# Shaping a nanobody against a DUF2917 protein

The target was a DUF2917 domain-containing protein from Roseateles, and the sequence used may be one domain of it. The binding site spanned several strands and neighbouring loops.

Target sequence: MDSTITRTEITALPGSQRQQLELPASAASQLLKLRPGQRLLVQVSQGCLWLTRDGHLDDIFLPRGAQLQLQQAGNYRLGAFGPADAAVITSAL

Starting nanobody, 115 residues: QVQLQESGGGLVQAGGSLRLSCAVSGINVKLFFMYWYRQAPGKQRELVAIIALDGEPFYADSAKGRFTISRDNTKNTVYLQMDNLKPEDTAVYYCNAQRGFDEYWGQGTQVTVSS

Predicted complex (target, then binder):
């Protein structure tokens, strides 16, 4: 199934709120749009995150316990790597 | 200076086994997420396996049930045991270490599986 048709868009929340994002292994990737000036901490709480950024070829794989700070505006696609579901916690900086 | 040096590759018949090693100096493997990637000629580099800080492994579908990643903290070395090898496993295999903004790559070891 084409993941772009079934995607859910997620916009980074303002302030220092934390959000938990469930990433089922059976679902299409979820779109996270990061606006200019926004910074987001992504912490992997379950499974392994498969992260891509539109227009870039490098896939990023982050297992449970890893984290990544997103600082460049763009469209990011988040999904689970492997058969297990993933989950991440996002925090606005 | 950080070095990741892979070894253990070679020529093996289909159905055979190989054990790859990634000897690491300059960092402690227990503090890094450790990865194995592979790249076949004309193809993009693809993930094979990950071992997280707590030792939890993650595998690509192509590796599940046949490959086992492990880590020996006393030898500062990461391993990839590859069983039931197939010709499509032919590739250069790379060790990779990541933590925060730090990322290090090895130079790779060739694995060739003949039919």
């Amino acid at each position: 199934m084409d993941s772009t048709i079934t995607r859910t868009e997620i916009t980074a929340l303002p302030g220092s709120q934390r959000q938990q994002l469930e990433l089922p292994a059976s679902a299409a990737s979820q779109l996270l749009k990061l606006r200019p000036g926004q910074r987001l901490l992504v912490q992997v709480s379950q499974g392994c995150l498969w992260l891509t950024r539109d227009g870039h070829l490098d896939d990023i794989f982050l297992p449970r316990g890893a984290q990544l700070q997103l600082q460049q505006a763009g469209n990011y696609r988040l999904g689970a790597f492997g058969p297990a579901d993933a989950a991440v916690i996002t925090s606005a900086l | 200076q950080v070095q990741l040096q892979e070894s253990g590759g070679g020529l093996v018949q289909a159905g055979g086994s190989l054990r790859l090693s990634c000897a690491v100096s300059g960092i402690n493997v227990k503090l890094f997420f450790m990865y194995w990637y592979r790249q076949a000629p004309g193809k993009q580099r693809e993930l094979v396996a990950i071992i997280a800080l707590d030792g939890e492994p993650f595998y690509a579908d192509s590796a599940k049930g046949r490959f086992t990643i492990s880590r020996d903290n006393t030898k500062n070395t990461v391993y990839l045991q590859m069983d039931n090898l197939k010709p499509e496993d032919t590739a250069v295999y790379y060790c990779n270490a990541q933590r925060g903004f730090d990322e290090y790559w090895g130079q790779g070891t060739q694995v060739t599986v003949s039919s």

Numbering runs sequentially along each chain, without an antibody scheme. All the structures and outcomes here were computed predictions, and none was measured in an experiment.

At the start, the binder's Phe33, Ile50, Ala52 and Phe58 surrounded the target's Pro63. The binder's Tyr35 and Leu47 met the target's Phe61, while its Asp54 and Glu56 formed salt bridges with the target's Arg64.

## Trial 1: Positions 33, 35 and 54

With valine in place of Phe33 and aspartate in place of Tyr35 in CDR1, plus glutamine in place of Asp54 in CDR2, the binder was far inferior by the score. No reliable complex emerged. Tyr35 had rested against the target's Phe61 and hydrogen-bonded to its backbone, Phe33 had covered the target's Pro63, Gly65 and Ala66, and Asp54 had supplied a salt bridge. Any of these losses could have mattered.

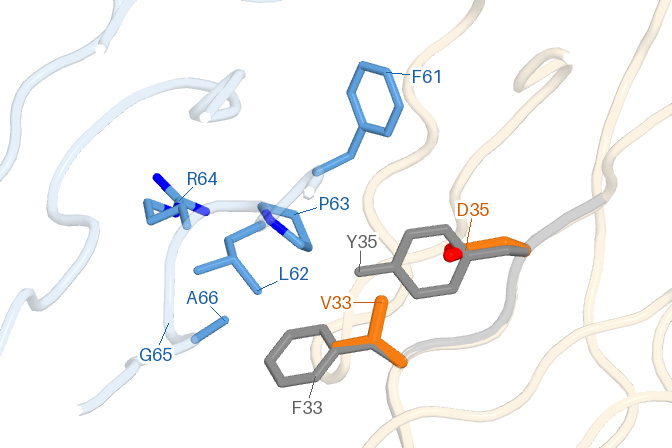
Valine at 33 and aspartate at 35, overlaid on the earlier pose near target Phe61 to Ala66, with old side chains gray, new ones orange and target residues blue. Here and below, any dashes link polar atoms that lie close in one sampled model; a bond that most other predictions lack is treated as absent in the text.

## Trial 2: Positions 53, 58 and 98

Alanine in place of Leu53 and tyrosine in place of Phe58 in CDR2, with tyrosine in place of Gln98 in CDR3, gave a superior score. Gln98 had made no lasting contact, but Tyr98 lay against the target's Leu62 and hydrogen-bonded to the backbone of its Gln67. Tyr58 kept the target's Cys48 and Pro63 but lost Gly47, and position 53 stayed out of contact. The binder's Arg45 also gained a salt bridge to the target's Asp58.

The new CDR3 contacts offered a plausible explanation, although the mutations were not separated. All three were carried forward.

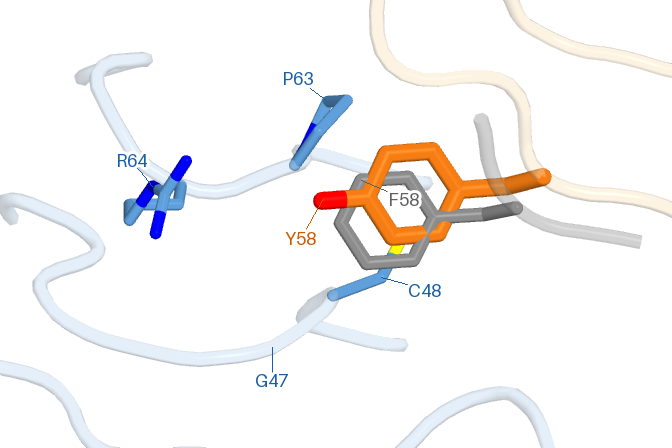
Tyrosine in place of Phe58, beside target Gly47, Cys48, Pro63 and Arg64.

## Trial 3: Positions 35, 52 and 58

Glutamine in place of Tyr35, valine in place of Ala52 and phenylalanine in place of Tyr58 scored as far inferior to the best design so far. The binder could not be placed with confidence. Phe58 had been tolerated at the start, so suspicion fell on losing the ring against the target's Phe61 or crowding its Pro63 with a branched valine.

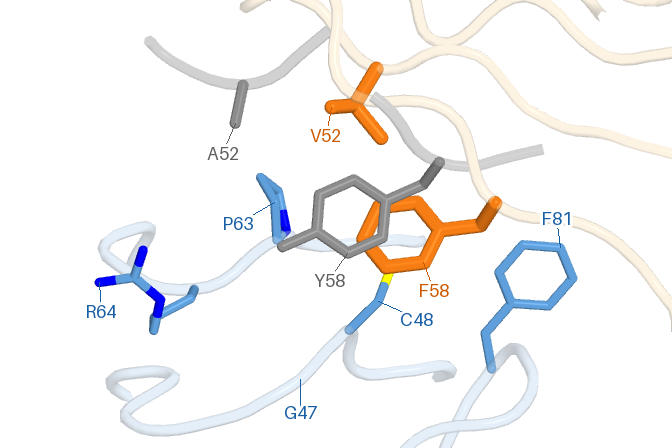
Phenylalanine at 58 and valine at 52, with target Gly47, Cys48, Pro63, Arg64 and Phe81.

## Trial 4: Positions 56, 58 and 100

The score was far inferior with tryptophan in place of both Glu56 and Tyr58 in CDR2, and histidine in place of Gly100 in CDR3. The binding geometry became uncertain. Gly100 had only grazed the target's Gln67, but Glu56 had paired with its Arg64. Removing that charge while adding two bulky rings may have been too disruptive.

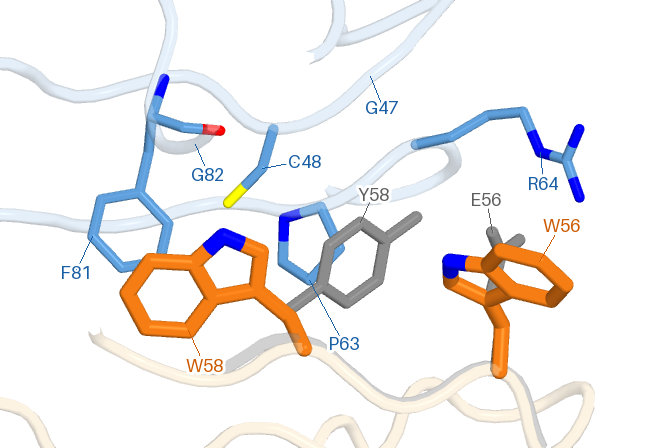
Tryptophans at 56 and 58, overlaid on the earlier pose near target Cys48, Pro63, Arg64 and Phe81.

## Trial 5: Positions 33, 35 and 98

Leucine in place of both Phe33 and Tyr35, together with phenylalanine in place of Tyr98, proved far inferior by the score. No dependable pose was found. The new side chains were hydrophobic, but none had a hydroxyl to sustain the hydrogen bonds to the backbone of the target's Phe61 and Gln67.

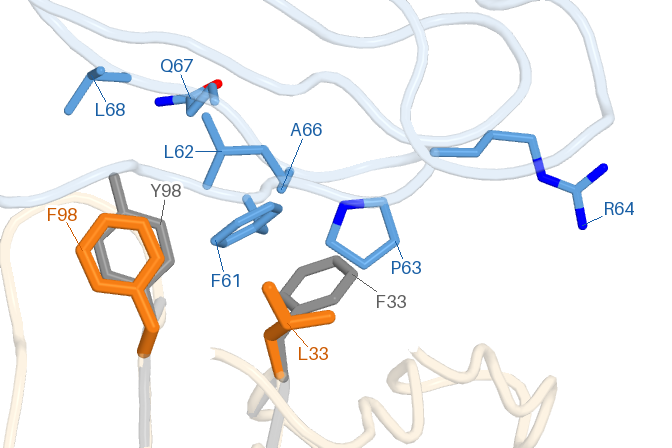
Leucine at 33 and phenylalanine at 98, overlaid on the earlier pose near target Leu62, Pro63, Ala66 and Gln67.

## Trial 6: Positions 33, 35 and 98

Tyrosine in place of Phe33, serine in place of Tyr35 and glutamate in place of Tyr98 made a far inferior design by the score. Again the complex was unresolved. Serine kept a hydroxyl but probably lacked the reach to the target's Phe61, and glutamate seemed a poor partner for its nonpolar Leu62. The individual effects remained unknown.

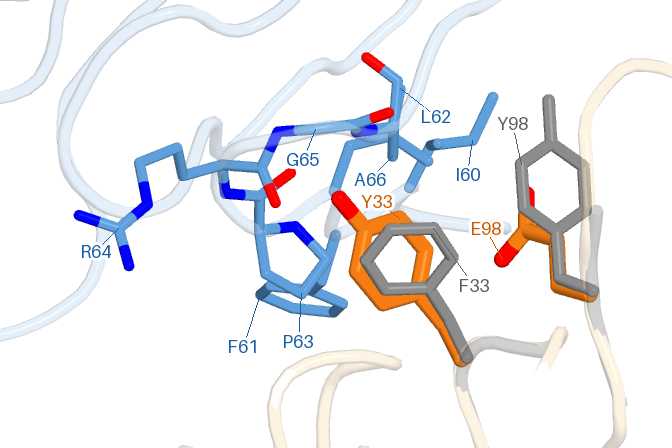
Tyrosine at 33 and glutamate at 98, overlaid on the earlier pose near target Phe61, Leu62, Pro63 and Ala66.

## Trial 7: Position 33

Alanine in place of Phe33, alone, was superior by the score. The small CDR1 side chain still touched the target's Pro63 but gave up Gly65 and Ala66, and the binder's Arg45 lost its salt bridge. In exchange, the binder's Glu56 settled against the target's Arg64, while Tyr58 met the target's Gly47 and hydrogen-bonded to its backbone.

Removing the ring may have let CDR2 sit more snugly. This became the best design so far.

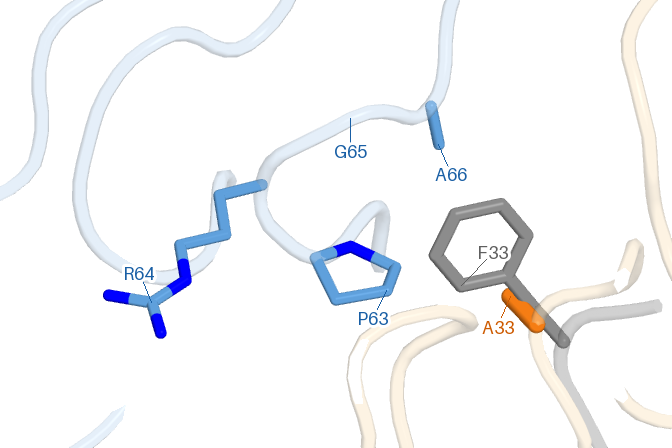
Alanine in place of Phe33, beside target Pro63, Arg64, Gly65 and Ala66.

## Trial 8: Position 52

Asparagine in place of Ala52 in CDR2 drew a far inferior score. It kept the contact with the target's Pro63 and even added a hydrogen bond to the Arg64 backbone, but the binder's Glu56 no longer lay against that arginine. The contacts did not fully explain so large a drop, though a bigger polar group may have fitted poorly.

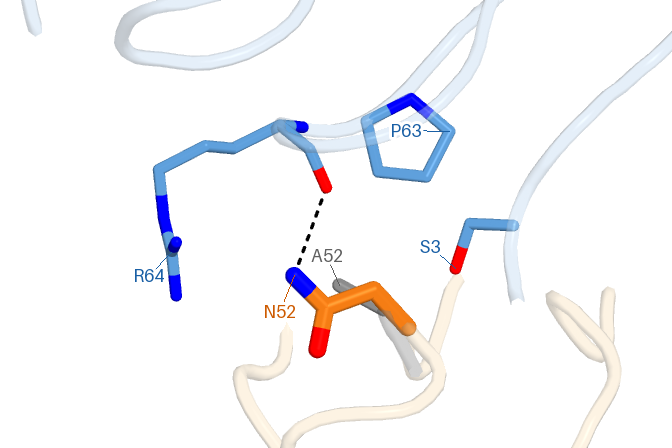
Asparagine in place of Ala52, with target Ser3, Pro63 and Arg64.

## Trial 9: Position 58

By the score, proline in place of Tyr58 was far inferior. The tyrosine had touched the target's Gly47, Cys48, Pro63 and Phe81, besides making its backbone hydrogen bond. Proline, which offers little reach and restricts the main chain, left no trustworthy pose.

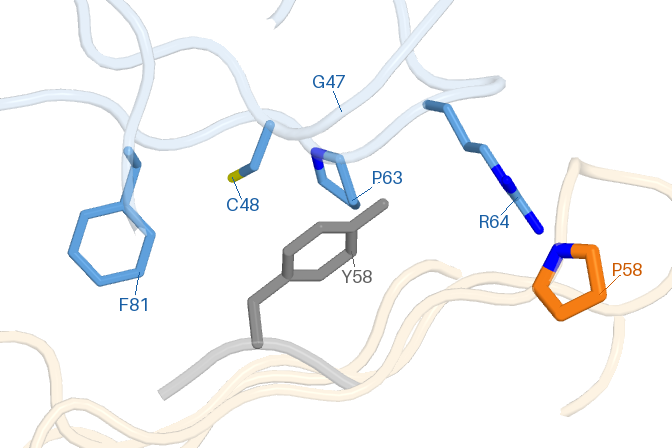
Proline at 58, overlaid on the earlier pose near target Gly47, Cys48, Pro63 and Phe81.

## Trial 10: Position 98

With alanine in place of Tyr98, the score was far inferior. Both the contact with the target's Leu62 and the hydrogen bond to its Gln67 disappeared. A new bond from the binder's Tyr58 to the target's Arg64 backbone did not compensate. This single mutation showed how much the predicted binding depended on Tyr98.

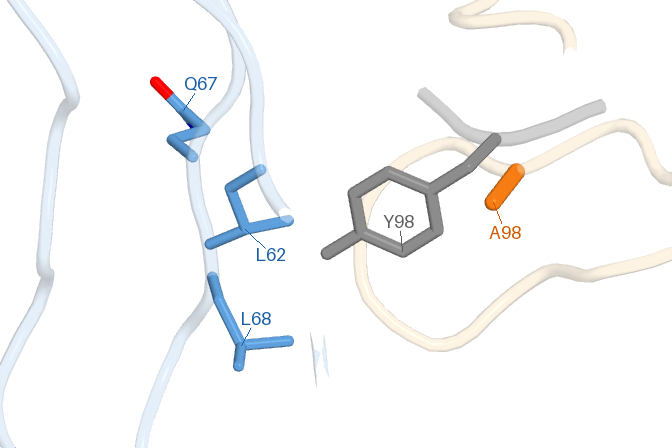
Alanine in place of Tyr98, beside target Leu62, Gln67 and Leu68.

## Trial 11: Position 58

Glutamine in place of Tyr58 came out far inferior by the score. The binder had no well-defined placement. Glutamine can donate hydrogen bonds, but it presumably could not replace the broad ring that had spanned the target's Cys48, Pro63 and Phe81.

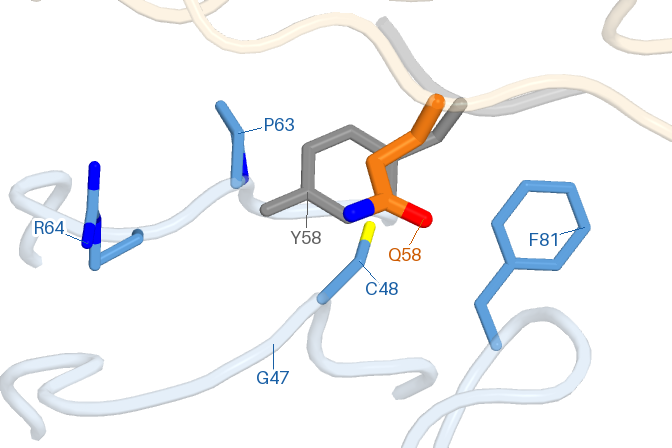
Glutamine at 58, overlaid on the earlier pose near target Gly47, Cys48, Pro63 and Phe81.

## Trial 12: Positions 52, 101 and 103

Leucine in place of Ala52, with proline in place of Phe101 and aspartate in place of Glu103 in CDR3, was inferior by the score. The binder adopted a different pose. Position 52 left the target's Pro63 for Leu41, Gln43 and Gln67, while position 101 lost the target's Gln69. Asp103 formed a salt bridge with the target's Arg18, where Glu103 had had no partner. Leucine may have been too large for the original seat, but it was not tested alone.

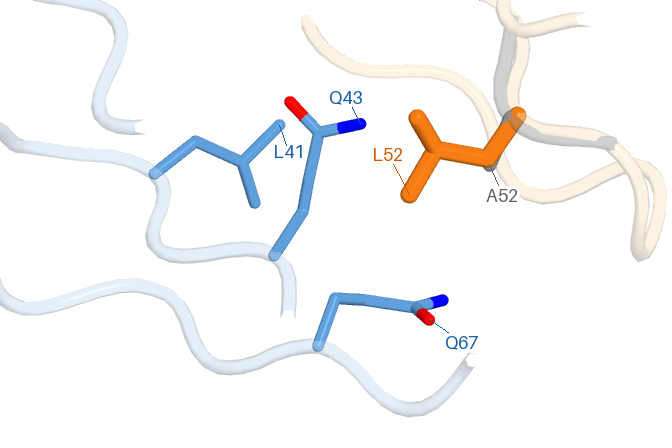
Leucine at 52 beside target Leu41, Gln43 and Gln67, with the old binder overlaid on the new pose.

## Trial 13: Positions 56, 98 and 101

Valine in place of Glu56, aspartate in place of Tyr98 and valine in place of Phe101 produced a far inferior score. The pose changed here too. Asp98 paired with the target's Arg18, while Val56 and Val101 merely brushed its Gln67 and Gln46, respectively. The new salt bridge apparently could not replace the former contacts with the target's Arg64, Leu62, Gln67 and Gln69.

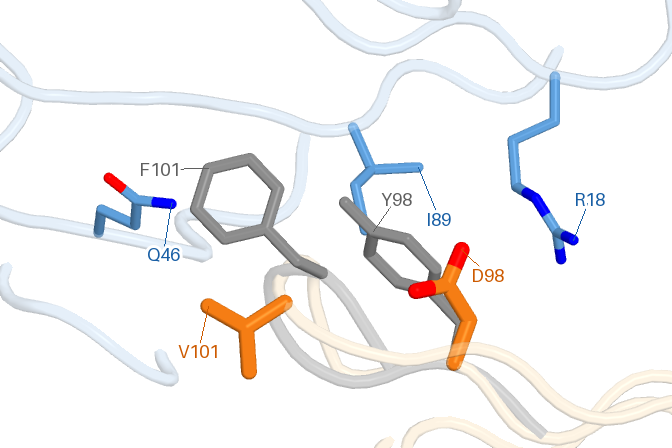
Aspartate at 98 and valine at 101 near target Arg18, Gln46 and Ile89, with the old binder overlaid on the new pose.

## Trial 14: Positions 59, 100 and 101

Phenylalanine in place of Tyr59 in CDR2, with phenylalanine in place of Gly100 and proline in place of Phe101 in CDR3, was far superior by the score. Where glycine had only skimmed the target's Gln67, Phe100 lay across both Gln67 and Gln69. Pro101 gave up the Gln69 contact, and position 59 remained marginal beside the target's Phe81.

In effect, the ring had moved one position along the loop. Glutamines offer flat amides and methylene groups for a ring to rest on, and proline may have stiffened the loop. The credit could not be divided, and all three mutations entered the best design so far.

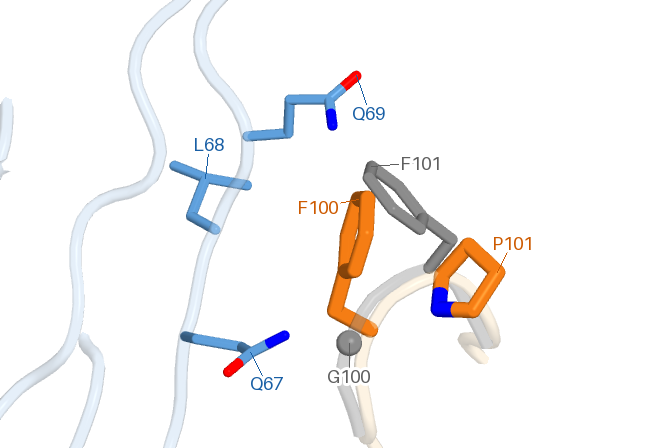
Phenylalanine at 100 and proline at 101, beside target Gln67, Leu68 and Gln69.

## Trial 15: Position 58

Methionine in place of Tyr58 left the design far inferior by the score. The pose shifted, position 58 lost all its stable contacts, and the binder's Glu56 no longer rested against the target's Arg64. A flexible hydrophobic chain seemed no substitute for a rigid ring.

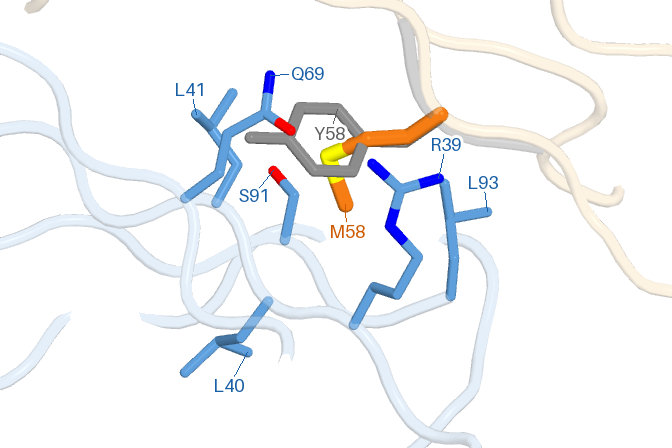
Methionine at 58 with target Arg39, Leu40, Leu41 and Gln69, the old binder overlaid on the new pose.

## Trial 16: Positions 50, 56 and 100

A far inferior score followed from glycine in place of Ile50, tyrosine in place of Glu56 and lysine in place of Phe100. No convincing complex remained. These mutations removed, respectively, a hydrophobic partner for the target's Pro63, a counter-charge for its Arg64 and the ring over its Gln67 and Gln69.

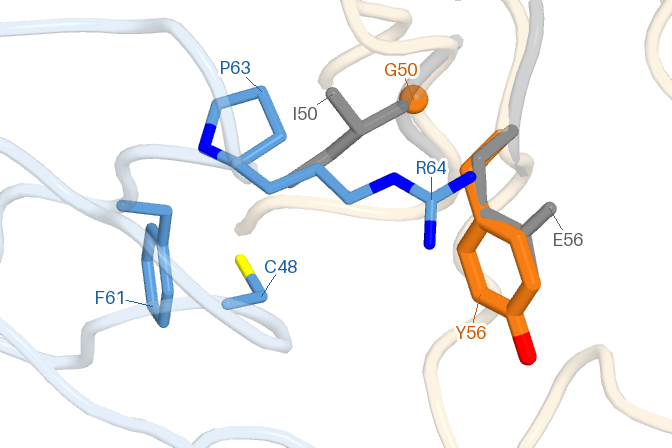
Tyrosine at 56 and glycine at 50, overlaid on the earlier pose near target Cys48, Phe61, Pro63 and Arg64.

## Trial 17: Position 100

Lysine in place of Phe100, on its own, was far inferior by the score. It was enough to make the pose unreliable, so it could also have accounted for the preceding result. A mobile, charged chain probably could not cover the target's Gln67 and Gln69 as the ring had.

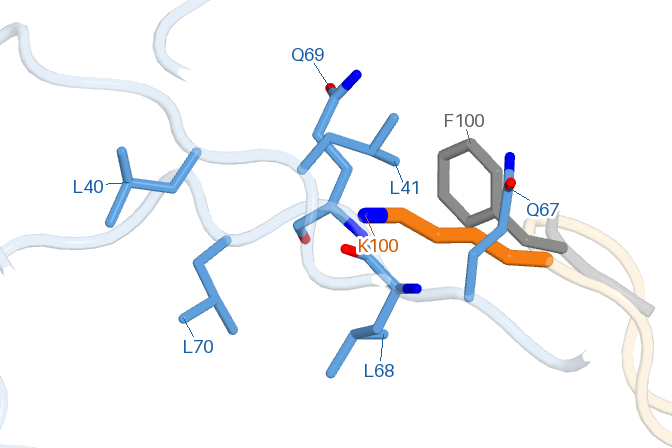
Lysine at 100, overlaid on the earlier pose near target Gln67, Leu68 and Gln69.

## Trial 18: Position 98

Phenylalanine in place of Tyr98 scored as far inferior. The ring still met the target's Leu62, and the binder's Phe100 gained contact with the target's Leu68, but the hydrogen bond to the Gln67 backbone vanished. Since only a hydroxyl had been removed, that bond was the likely difference.

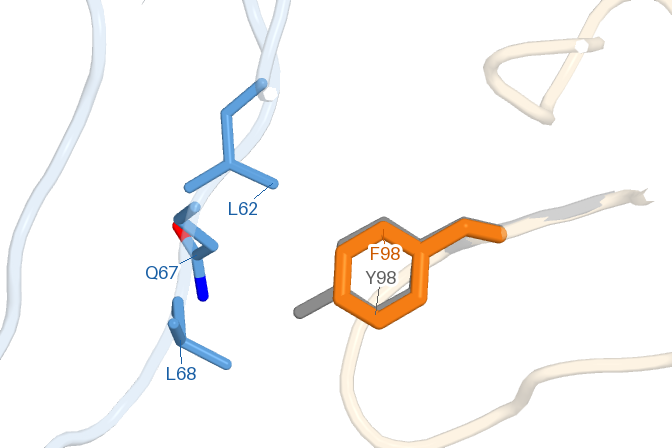
Phenylalanine in place of Tyr98, beside target Leu62, Gln67 and Leu68.

## What this target wants

The best design overall came from trial 14. It was far superior to the start by the score, with a confidently predicted interface, and carried the mutations Ala33, Ala53, Tyr58, Phe59, Tyr98, Phe100 and Pro101.

Final sequence: QVQLQESGGGLVQAGGSLRLSCAVSGINVKLFAMYWYRQAPGKQRELVAIIAADGEPYFADSAKGRFTISRDNTKNTVYLQMDNLKPEDTAVYYCNAYRFPDEYWGQGTQVTVSS

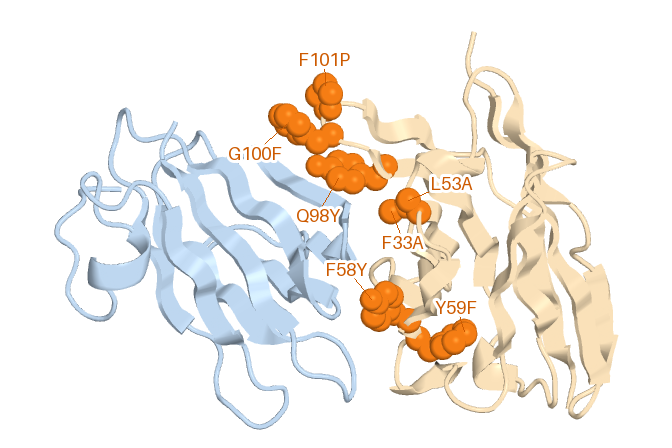
The whole final complex, with the target pale blue, the binder pale orange and side chains that differ from the start as orange spheres.

The predictions favored aromatic rings at three binder positions. Tyr58 covered the target's Cys48, Pro63 and Phe81 and bonded to its Gly47 backbone. Tyr98 met Leu62 and needed its hydroxyl, apparently for the Gln67 backbone. Phe100 spanned the target's Gln67 and Gln69.

Around the target's Pro63, they favored small alanines at binder positions 33 and 52, alongside Ile50. The binder's Tyr35 and Leu47 covered the target's Phe61, and its acidic Asp54 and Glu56 paired with Arg64, although none of these four, nor Ile50, was tested alone.

The predictions argued against enlarging position 52, removing the ring at 58 or the hydroxyl at 98, and placing lysine at 100. A new hydrogen bond or salt bridge did not make up for disturbing that arrangement.